# Reshaping an antibody Fv against a clostridial SpoVG family protein

An aspartate stood out in the site, projecting from an acidic loop of the target into a cluster of histidine and arginine side chains on the starting antibody Fv. The target was a SpoVG family protein from Clostridia, possibly just one domain of it. The structures were modeled rather than measured, so every effect on binding is a prediction.

Target sequence: MTQNTTFKGNKNNNQKRKLPYIKVRIDKLVDVDDCNTKAFANVTVGGAVAIHGIRVMNSRKGLFVAMPASNYVDENGETKFSEIAHPISKEVRDLLNSKVMEAYHQALDEQQSEDESENMSEDESESFTQSM

Starting Fv: VH: EVQLVESGGGLVQPGGSLRLSCAASGFTDDGRVMHWVRQAPGKGLEWVASINMEKGRTSYADSVKGRFTISADTSKNTAYLQMNSLRAEDTAVYYCARRQGDDEYYPFDVRDYWGQGTLVTVSS VL: DIQMTQSPSSLSASVGDRVTITCRASQSIFLLVAWYQQKPGKAPKLLIYSDPPLTSGVPSRFSGSRSGTDFTLTISSLQPEDFATYYCQQFFGLPRTFGQGTKVEIK

Predicted complex (target, then binder):
Amino acid sequence: MTQNTTFKGNKNNNQKRKLPYIKVRIDKLVDVDDCNTKAFANVTVGGAVAIHGIRVMNSRKGLFVAMPASNYVDENGETKFSEIAHPISKEVRDLLNSKVMEAYHQALDEQQSEDESENMSEDESESFTQSM
Amino acid sequence: EVQLVESGGGLVQPGGSLRLSCAASGFTDDGRVMHWVRQAPGKGLEWVASINMEKGRTSYADSVKGRFTISADTSKNTAYLQMNSLRAEDTAVYYCARRQGDDEYYPFDVRDYWGQGTLVTVSS
Amino acid sequence: DIQMTQSPSSLSASVGDRVTITCRASQSIFLLVAWYQQKPGKAPKLLIYSDPPLTSGVPSRFSGSRSGTDFTLTISSLQPEDFATYYCQQFFGLPRTFGQGTKVEIK
């Protein structure tokens, strides 16, 4: 054990954080198997800018966070996409992706908890064909 | 090379049954969701049922719930629609349909594939 | 259920005309709408899926737009091969629902 280490860390970092504060709200879960969009999200950056149209999407490579994008047709007739709003650094992109995915999974957990609470209303899909 | 082929349509009396098949081939992604969509003569499109080919989850339109059953045989990449208690209003061309999604990070180039349809006529 | 109210039910136009077809959703479906083209005796063909106005291989004269729950398909310069019936479809929820269709006749 070293005896020379206990005084380190007196410095308080009073400087502002380099990374912006990112707040995520899941606007809607899309619980349909054949829809690649799994959720719509809003992100507020630094308490000042709101970005709408962020999505959690499913692909063969797994879930990912899609920024709002516009499309254009290139010279070969193929549709291409350009992000309308996006992080300009890897660190911020990783942070944004992480926050959106965290919010997405939390929203899924909350939805599952509500569904389990409603399981006591058994056969909710067992609607009767009575009124004929 | 991507192909959906329906079969099993025909003429049946009210109250009768038919079983439709939709065989898929040439798809490059995992089987996902197969849909049945019908179109009565001179009418628009109506979604009927869907099945997640891998997980078996099913969904039905209210108009067929309790009478139609969708199922799948994943080893044959085939979906089935068992139609019971058929009524005159079930007369339609029945299409099966499936999307083939992207294989890239930004999957916005989605393609839809439809069979040519199979005619079901319910008539006394 | 989410209803898709499509208008007009039919129209006639000349080659080169600008054609507009409108579809209104009965609730928010975000941008989760598809547009299909169907020619007589054929299965529907996907033109537009969600926010991108076109899938690959669809002529650039087709475009889609959204304002709230109102969705619009536009053909900027109608061609003879565009004679068909057009359907909107929501894929936000179940049951999947289509508009009633718009028949486009070319003179």

Binder residues carry H: or L: for the heavy or light chain, target residues have no prefix, and numbering is sequential along each chain.

That aspartate, D34, was initially held by H:H35, H:R99 and L:R96, while H:N52 and H:R57 engaged its neighbor D33. CDR-H3 reached R60 and the strand residues M57 and F64, and CDR-L1 lay against F40. Each design was made from, and compared with, the best one so far, called the working design.

## 1. H:G101L + L:L31I

In the model, H:G101L + L:L31I appeared to leave the binder better at binding the target. The CDR-H3 glycine had made no lasting contact, whereas leucine offered a side chain to rest against N36. In CDR-L1, isoleucine traded R55 for F40, a natural partner for a branched hydrocarbon.

The binder shifted and H:R99 lost its salt bridge to D34, so the new packing may have outweighed that loss. Both substitutions entered the working design.

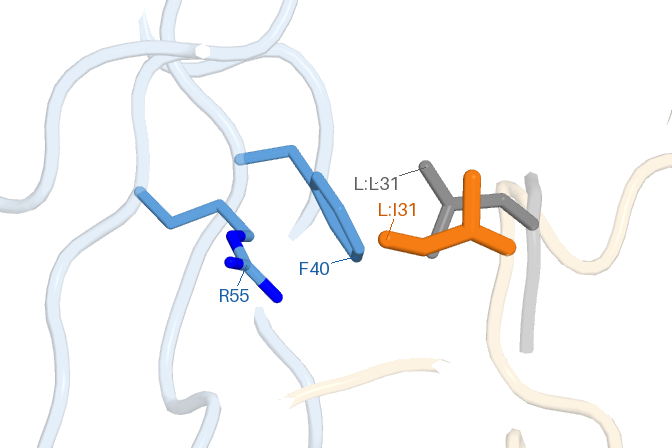
L:L31I beside F40 and R55, with the old side chain in gray, the new one in orange and target residues in blue. Only one of the repeated predictions is pictured each time, with dashes for its possible hydrogen bonds; a bond that most other predictions lack is treated as absent in the text.

## 2. H:L101R + L:F30W + L:I31V

In terms of predicted binding, H:L101R + L:F30W + L:I31V was neither a gain nor a loss. Arginine kept N36, extended to S59 and R60, and hydrogen-bonded to the S59 backbone. In CDR-L1, tryptophan covered D27, K28 and F40 as phenylalanine had, and valine still met F40.

As the binder moved, H:Y106 lost its hydrogen bond to R55 and L:S50 gained one. Such exchanges may have canceled out, and the working design stayed as it was.

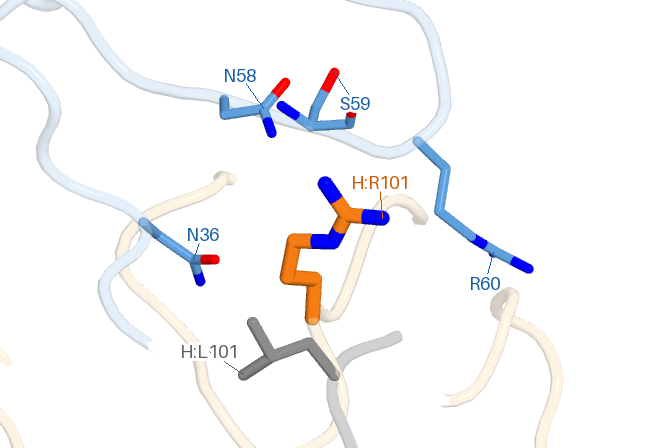
H:L101R with N36, N58, S59 and R60.

## 3. H:V33W + H:R57Y + L:D51E

Carrying H:V33W + H:R57Y + L:D51E, the binder was predicted to interact far more weakly than the working design, and no reliable binding mode emerged. H:V33 in CDR-H1 had sat against D33 and D34, where tryptophan may have been too large. Tyrosine in CDR-H2 could not replace the salt bridge from H:R57 to D33, while glutamate lengthened the CDR-L2 acid that had paired with R55. The culprit could not be singled out, and none was kept.

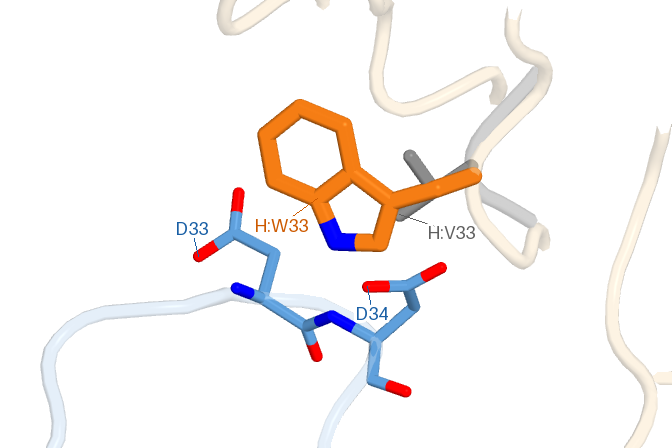
H:V33W overlaid on the earlier design's pose, with D33 and D34.

## 4. L:L32R

In silico, L:L32R lowered the expected affinity sharply, leaving no dependable model of the complex. This CDR-L1 leucine had nestled among V30, C35 and F40. Arginine presumably forced a long, charged side chain into a nonpolar patch that could not compensate for stripping away its water. Since nothing else changed, the loss belonged to this substitution, and leucine stayed.

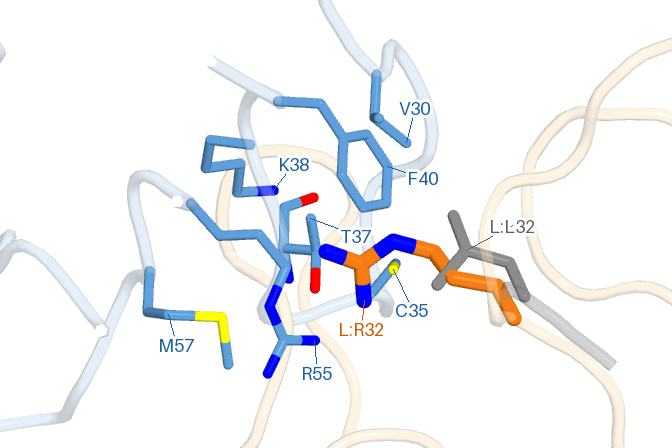
L:L32R overlaid on the earlier design's pose, with surrounding residues including V30, C35 and F40.

## 5. H:N52Y + H:Y106D

With H:N52Y + H:Y106D, the modeled binder appeared much worse at binding and could not be placed with confidence. The compact amide of H:N52 in CDR-H2 had hydrogen-bonded to D33, a geometry tyrosine was unlikely to reproduce. H:Y106 in CDR-H3 had combined a hydrogen bond to R55 with packing against M57 and F64. Aspartate might have suited the arginine, but it had no ring for the nonpolar neighbors. Either substitution could have been responsible, and both were dropped.

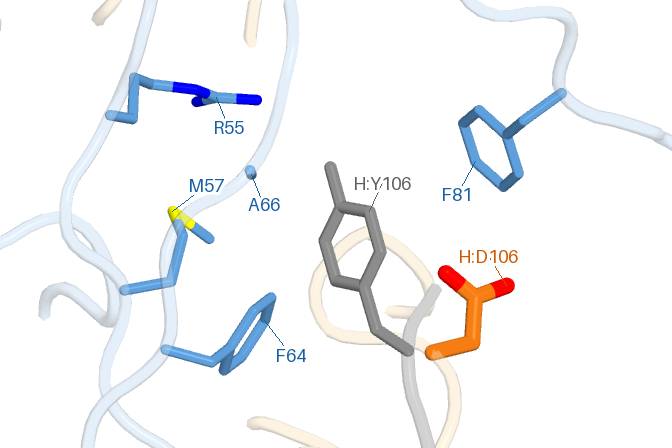
H:Y106D with R55, M57, F64, A66 and F81.

## 6. H:R57Y + H:D103A + H:P107F + L:T55Y

For predicted binding, H:R57Y + H:D103A + H:P107F + L:T55Y was a large step backward, again without a trustworthy complex. The design removed the charges by which H:R57 paired with D33 and H:D103, in CDR-H3, paired with R60. Phenylalanine replaced a proline lying against F81, and L:T55 in CDR-L2 had no stable contact to lose.

H:R57Y was shared with design 3, which made it a suspect without proving the case. The set was discarded.

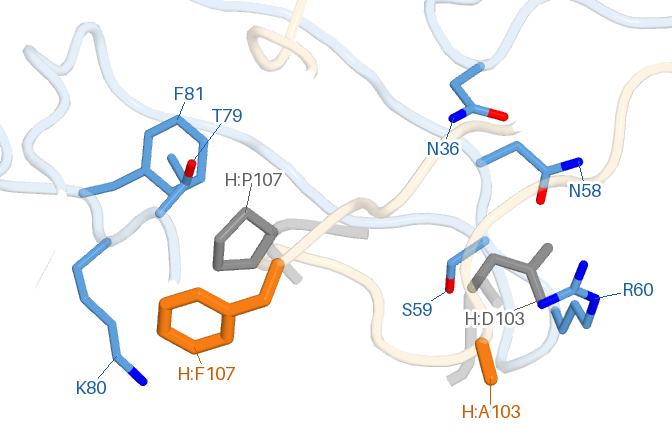
H:D103A + H:P107F with nearby residues including S59, R60 and F81.

## 7. L:F30Y + L:P53V + L:L94R

The binder carrying L:F30Y + L:P53V + L:L94R formed a stronger computed interaction than the working design. Tyrosine kept a ring against K28 and F40, though it left D27. Valine in CDR-L2 only grazed N71 and F81, where proline had rested on F81. Arginine brought a previously unengaged CDR-L3 position just within reach of D31, a favorable charge match.

These light contacts hardly explained the gain, although a new salt bridge from H:E104 to R60 may have helped. All three substitutions were carried forward.

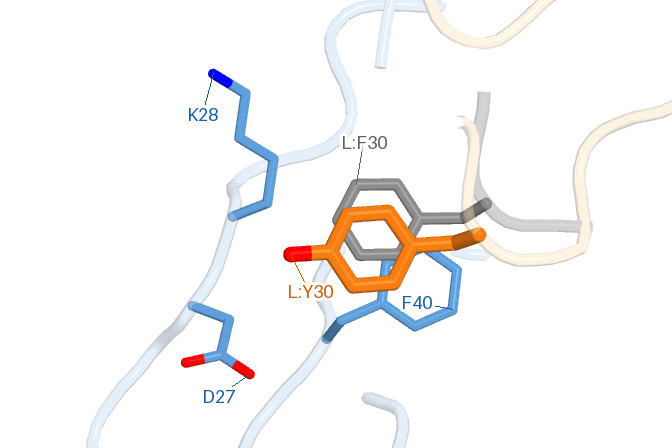
L:F30Y with D27, K28 and F40.

## 8. H:G31N

In silico, H:G31N raised the expected affinity. Glycine had offered the target nothing from this CDR-H1 position, while asparagine lay against D34, adding polar surface without putting another negative charge beside the acid. Elsewhere, H:D102 formed a salt bridge with R60, and L:Y49 hydrogen-bonded to N36.

The gain belonged to this one substitution, though part of it may have been indirect. Asparagine joined the working design.

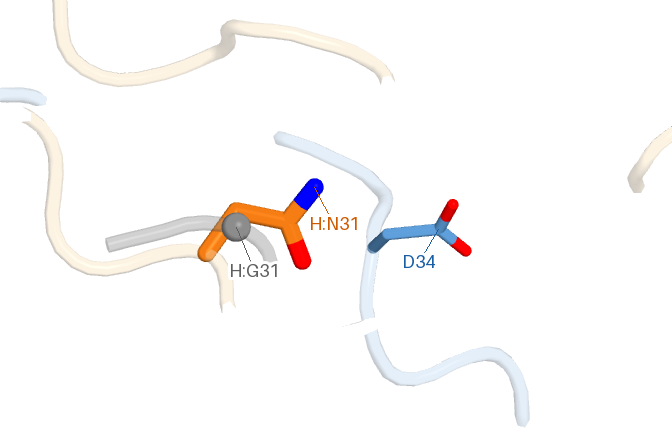
H:G31N beside D34.

## 9. H:D103E + L:D51A + L:P52S + L:F92L

In the model, H:D103E + L:D51A + L:P52S + L:F92L appeared to improve binding. Glutamate preserved the main-chain hydrogen bond to R60 and added packing against S59 and R60. In CDR-L2, alanine gave up the salt bridge to R55, while serine hydrogen-bonded to N71, as the proline backbone had. Leucine in CDR-L3 took over the contact with K28.

The binder shifted, pairing H:D30 with R60 and bringing framework residue L:S60 onto V73, while H:L101 left C35 and N36. The benefit may have come from this reseating, and all four substitutions were adopted.

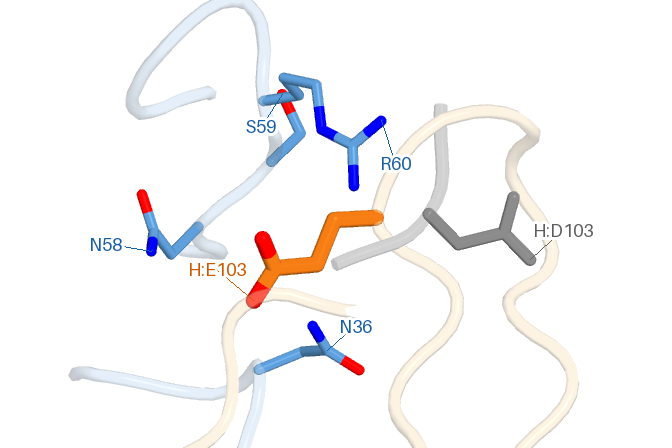
H:D103E with N36, N58, S59 and R60.

## 10. H:S50P + H:N52S + H:R57G + H:Y106R

Predicted binding with H:S50P + H:N52S + H:R57G + H:Y106R fell back from that of the working design. H:S50 made no persistent contact, nor did its replacement, but shortening the other CDR-H2 side chains erased the hydrogen bond to D33 and the salt bridges to D31 and D33. Arginine at H:106 retained F81 but lost R55, M57 and F64, perhaps repelled by the like charge of R55.

H:P107 and H:F108 moved in on F64 and R55, apparently without making up the difference. Nothing was retained.

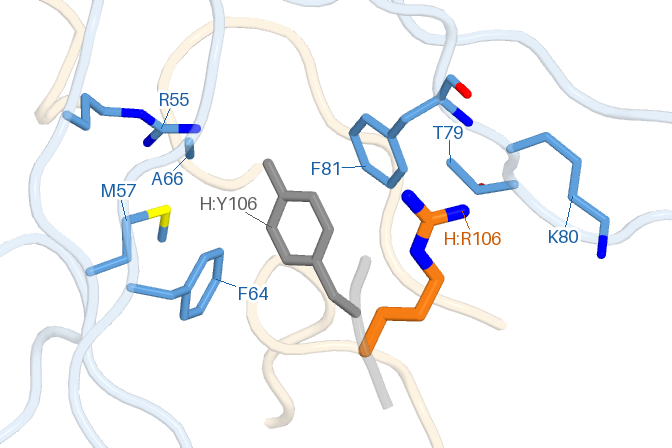
H:Y106R with nearby residues including R55, M57, F64 and F81.

## 11. H:R57H + L:V53I

With H:R57H + L:V53I, the modeled interaction was weaker than that of the working design. Histidine still hydrogen-bonded to D33 but, being shorter and mostly neutral, did not reproduce the salt bridges to D31 and D33. Isoleucine met F81 just as valine had, while H:E103 lost its packing against R60 and L:S60 left V73. The missing charge was the likelier cause, though it was not isolated. Both were set aside.

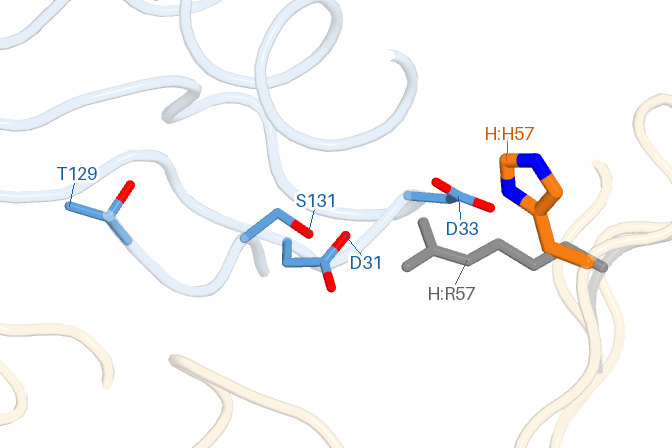
H:R57H with D31, D33, T129 and S131.

## 12. H:D29N + H:P107M + L:I31F + L:R94I

In silico, H:D29N + H:P107M + L:I31F + L:R94I reduced the expected affinity. Methionine kept F81, but phenylalanine lost the hold that L:I31 had on F40 and R55, possibly because the ring did not fit. The other substitutions removed glancing contacts, from H:D29 in CDR-H1 to R60 and from L:R94 to E126 and Q130.

The binder also moved, breaking the H:D30 salt bridge and H:E103 main-chain bond to R60, along with the H:Y106 bond to R55. The working design was unchanged.

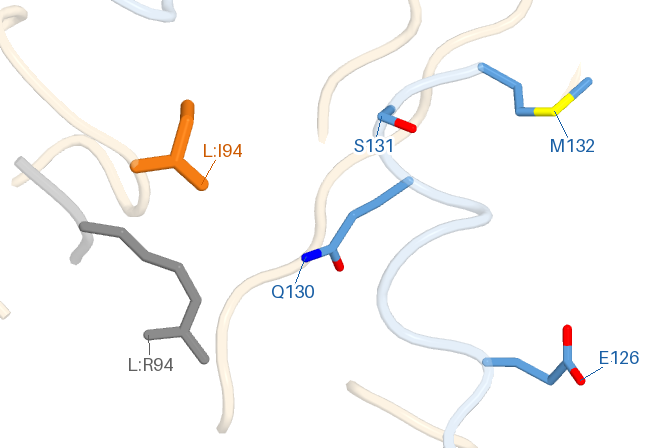
L:R94I with E126, Q130, S131 and M132.

## 13. H:E103D

H:E103D appeared to leave the modeled binder no better or worse at binding. Aspartate kept the packing against S59 and R60 and the main-chain hydrogen bond, and it added a salt bridge to R60. With other acids already serving that arginine, one more may have been redundant.

This reversal also suggested that H:D103E had contributed little to design 9. Glutamate remained.

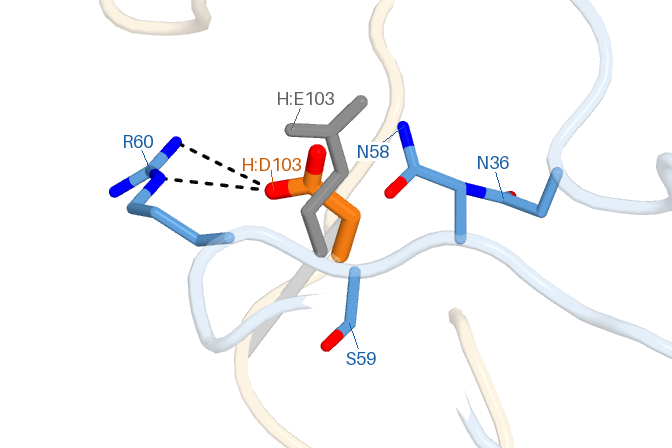
H:E103D with N36, N58, S59 and R60.

## 14. L:F91H + L:P95I

In predicted binding, L:F91H + L:P95I came out about level with the working design. L:F91 in CDR-L3 had only brushed V32, C35 and M132, and the more polar histidine still brushed V32 and C35. Neither proline nor isoleucine at L:95 engaged the target steadily, though L:R94 now lay against V32. These positions seemed too peripheral to matter much, and neither substitution was taken up.

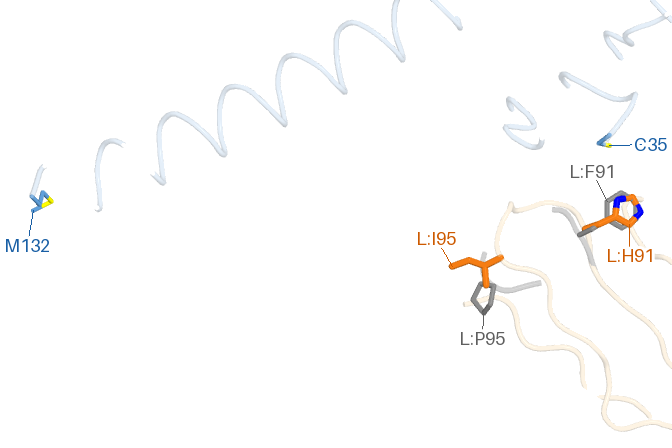
L:F91H + L:P95I with C35 and M132.

## 15. L:F91Y + L:P95L

Carrying L:F91Y + L:P95L, the binder formed a computed interaction that roughly matched that of the working design. Tyrosine settled more firmly against C35 than phenylalanine had, while leucine, like proline, found no lasting partner. Together with design 14, this suggested that L:91 tolerated rings of differing polarity without rewarding them. The original residues stayed.

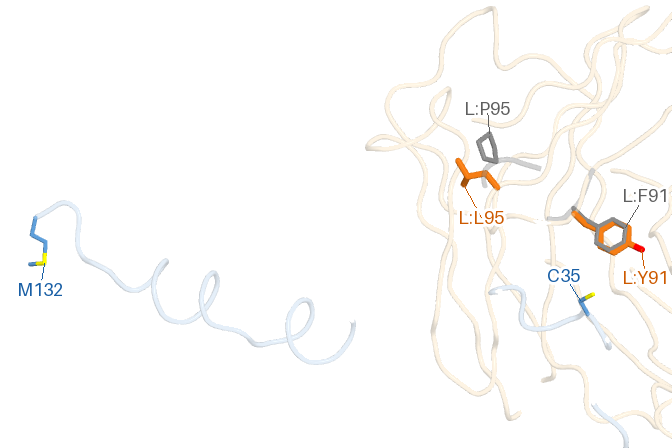
L:F91Y + L:P95L with C35 and M132.

## 16. H:P107Y

In silico, H:P107Y left the expected affinity essentially unaltered. Tyrosine rested on F81 as proline had, but the H:D30 and H:E103 bonds to R60 and the H:Y106 bond to R55 disappeared. The larger ring may have compensated, or those bonds may have mattered little.

The same bonds had vanished in design 12, so their loss probably did not explain that decline by itself. Proline was kept.

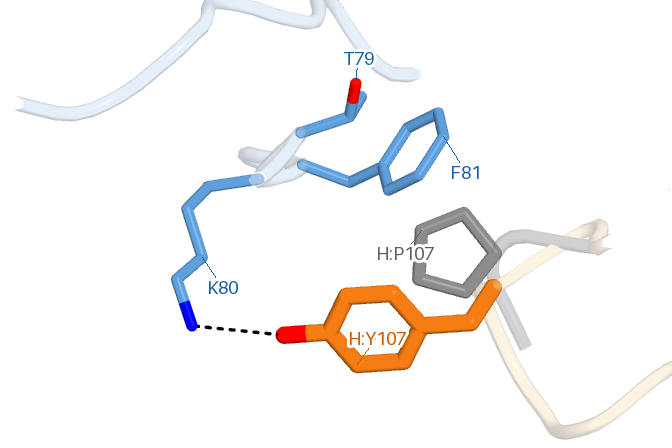
H:P107Y with T79, K80 and F81.

## 17. H:V33L + H:S50H + H:T58S + L:V53P

In the model, H:V33L + H:S50H + H:T58S + L:V53P appeared to leave the binder far worse at binding, with no credible placement on the target. Leucine enlarged the residue against D33 and D34, and histidine added bulk at H:50, which, like H:58 in the same loop, had no regular target contact. Proline replaced the valine on F81, but earlier working designs had accommodated it. Crowding near the acidic loop was therefore a plausible, unproven cause, and the set was rejected.

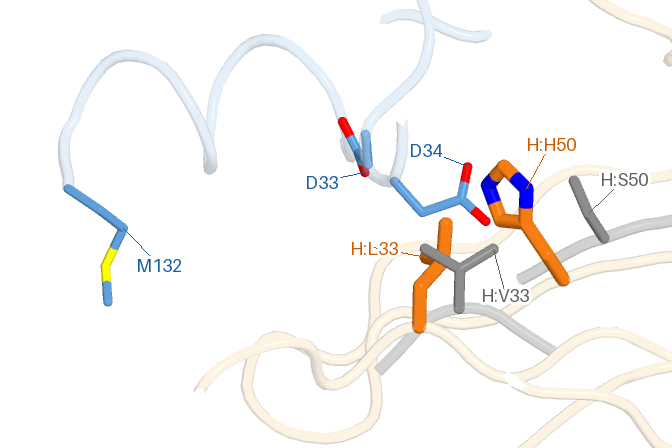
H:V33L + H:S50H with D33, D34 and M132.

## What the predictions favored

Design 9 was the best overall, with a confidently modeled interface and far better predicted binding than the start. It carried H:G31N + H:G101L + H:D103E + L:F30Y + L:L31I + L:D51A + L:P52S + L:P53V + L:F92L + L:L94R.

Final Fv: VH: EVQLVESGGGLVQPGGSLRLSCAASGFTDDNRVMHWVRQAPGKGLEWVASINMEKGRTSYADSVKGRFTISADTSKNTAYLQMNSLRAEDTAVYYCARRQLDEEYYPFDVRDYWGQGTLVTVSS VL: DIQMTQSPSSLSASVGDRVTITCRASQSIYILVAWYQQKPGKAPKLLIYSASVLTSGVPSRFSGSRSGTDFTLTISSLQPEDFATYYCQQFLGRPRTFGQGTKVEIK

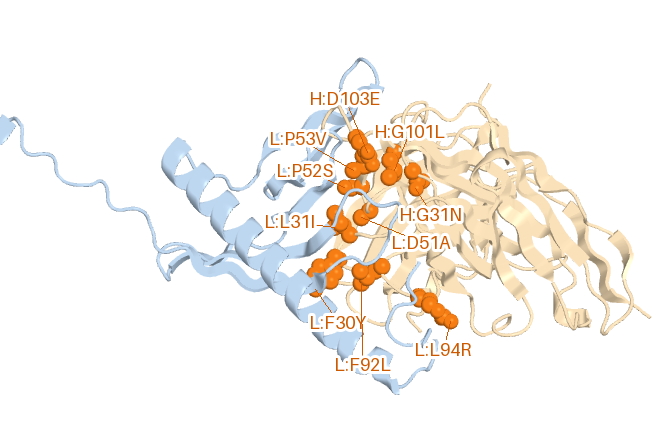
The final complex, with the target in pale blue, the binder in pale orange and side chains that differ from the start as orange spheres.

At the acidic loop, the predictions favored positive charges and compact polar groups: H:R57 for D31 and D33, H:N52 for D33, and H:H35 and L:R96 for D34. Replacing glycine with asparagine at H:31 helped on its own, and H:L101 also ended up against D34. R60 drew acids, H:D30 and H:E104, with either aspartate or glutamate serving at H:103.

On the strands, the models favored rings and nonpolar side chains. H:Y106 and H:F108 covered M57 and F64, proline or tyrosine at H:107 met F81, and an aromatic at L:30 joined the aliphatic L:I31 and L:L32 around F40. L:91 and L:95 were tolerant but offered no gain.

The clearest thing to avoid was arginine in the nonpolar site of L:L32. Designs that enlarged H:V33 or replaced H:N52, H:R57 or H:Y106 also consistently lost predicted affinity, although always alongside other substitutions, so the models favored leaving those residues in place.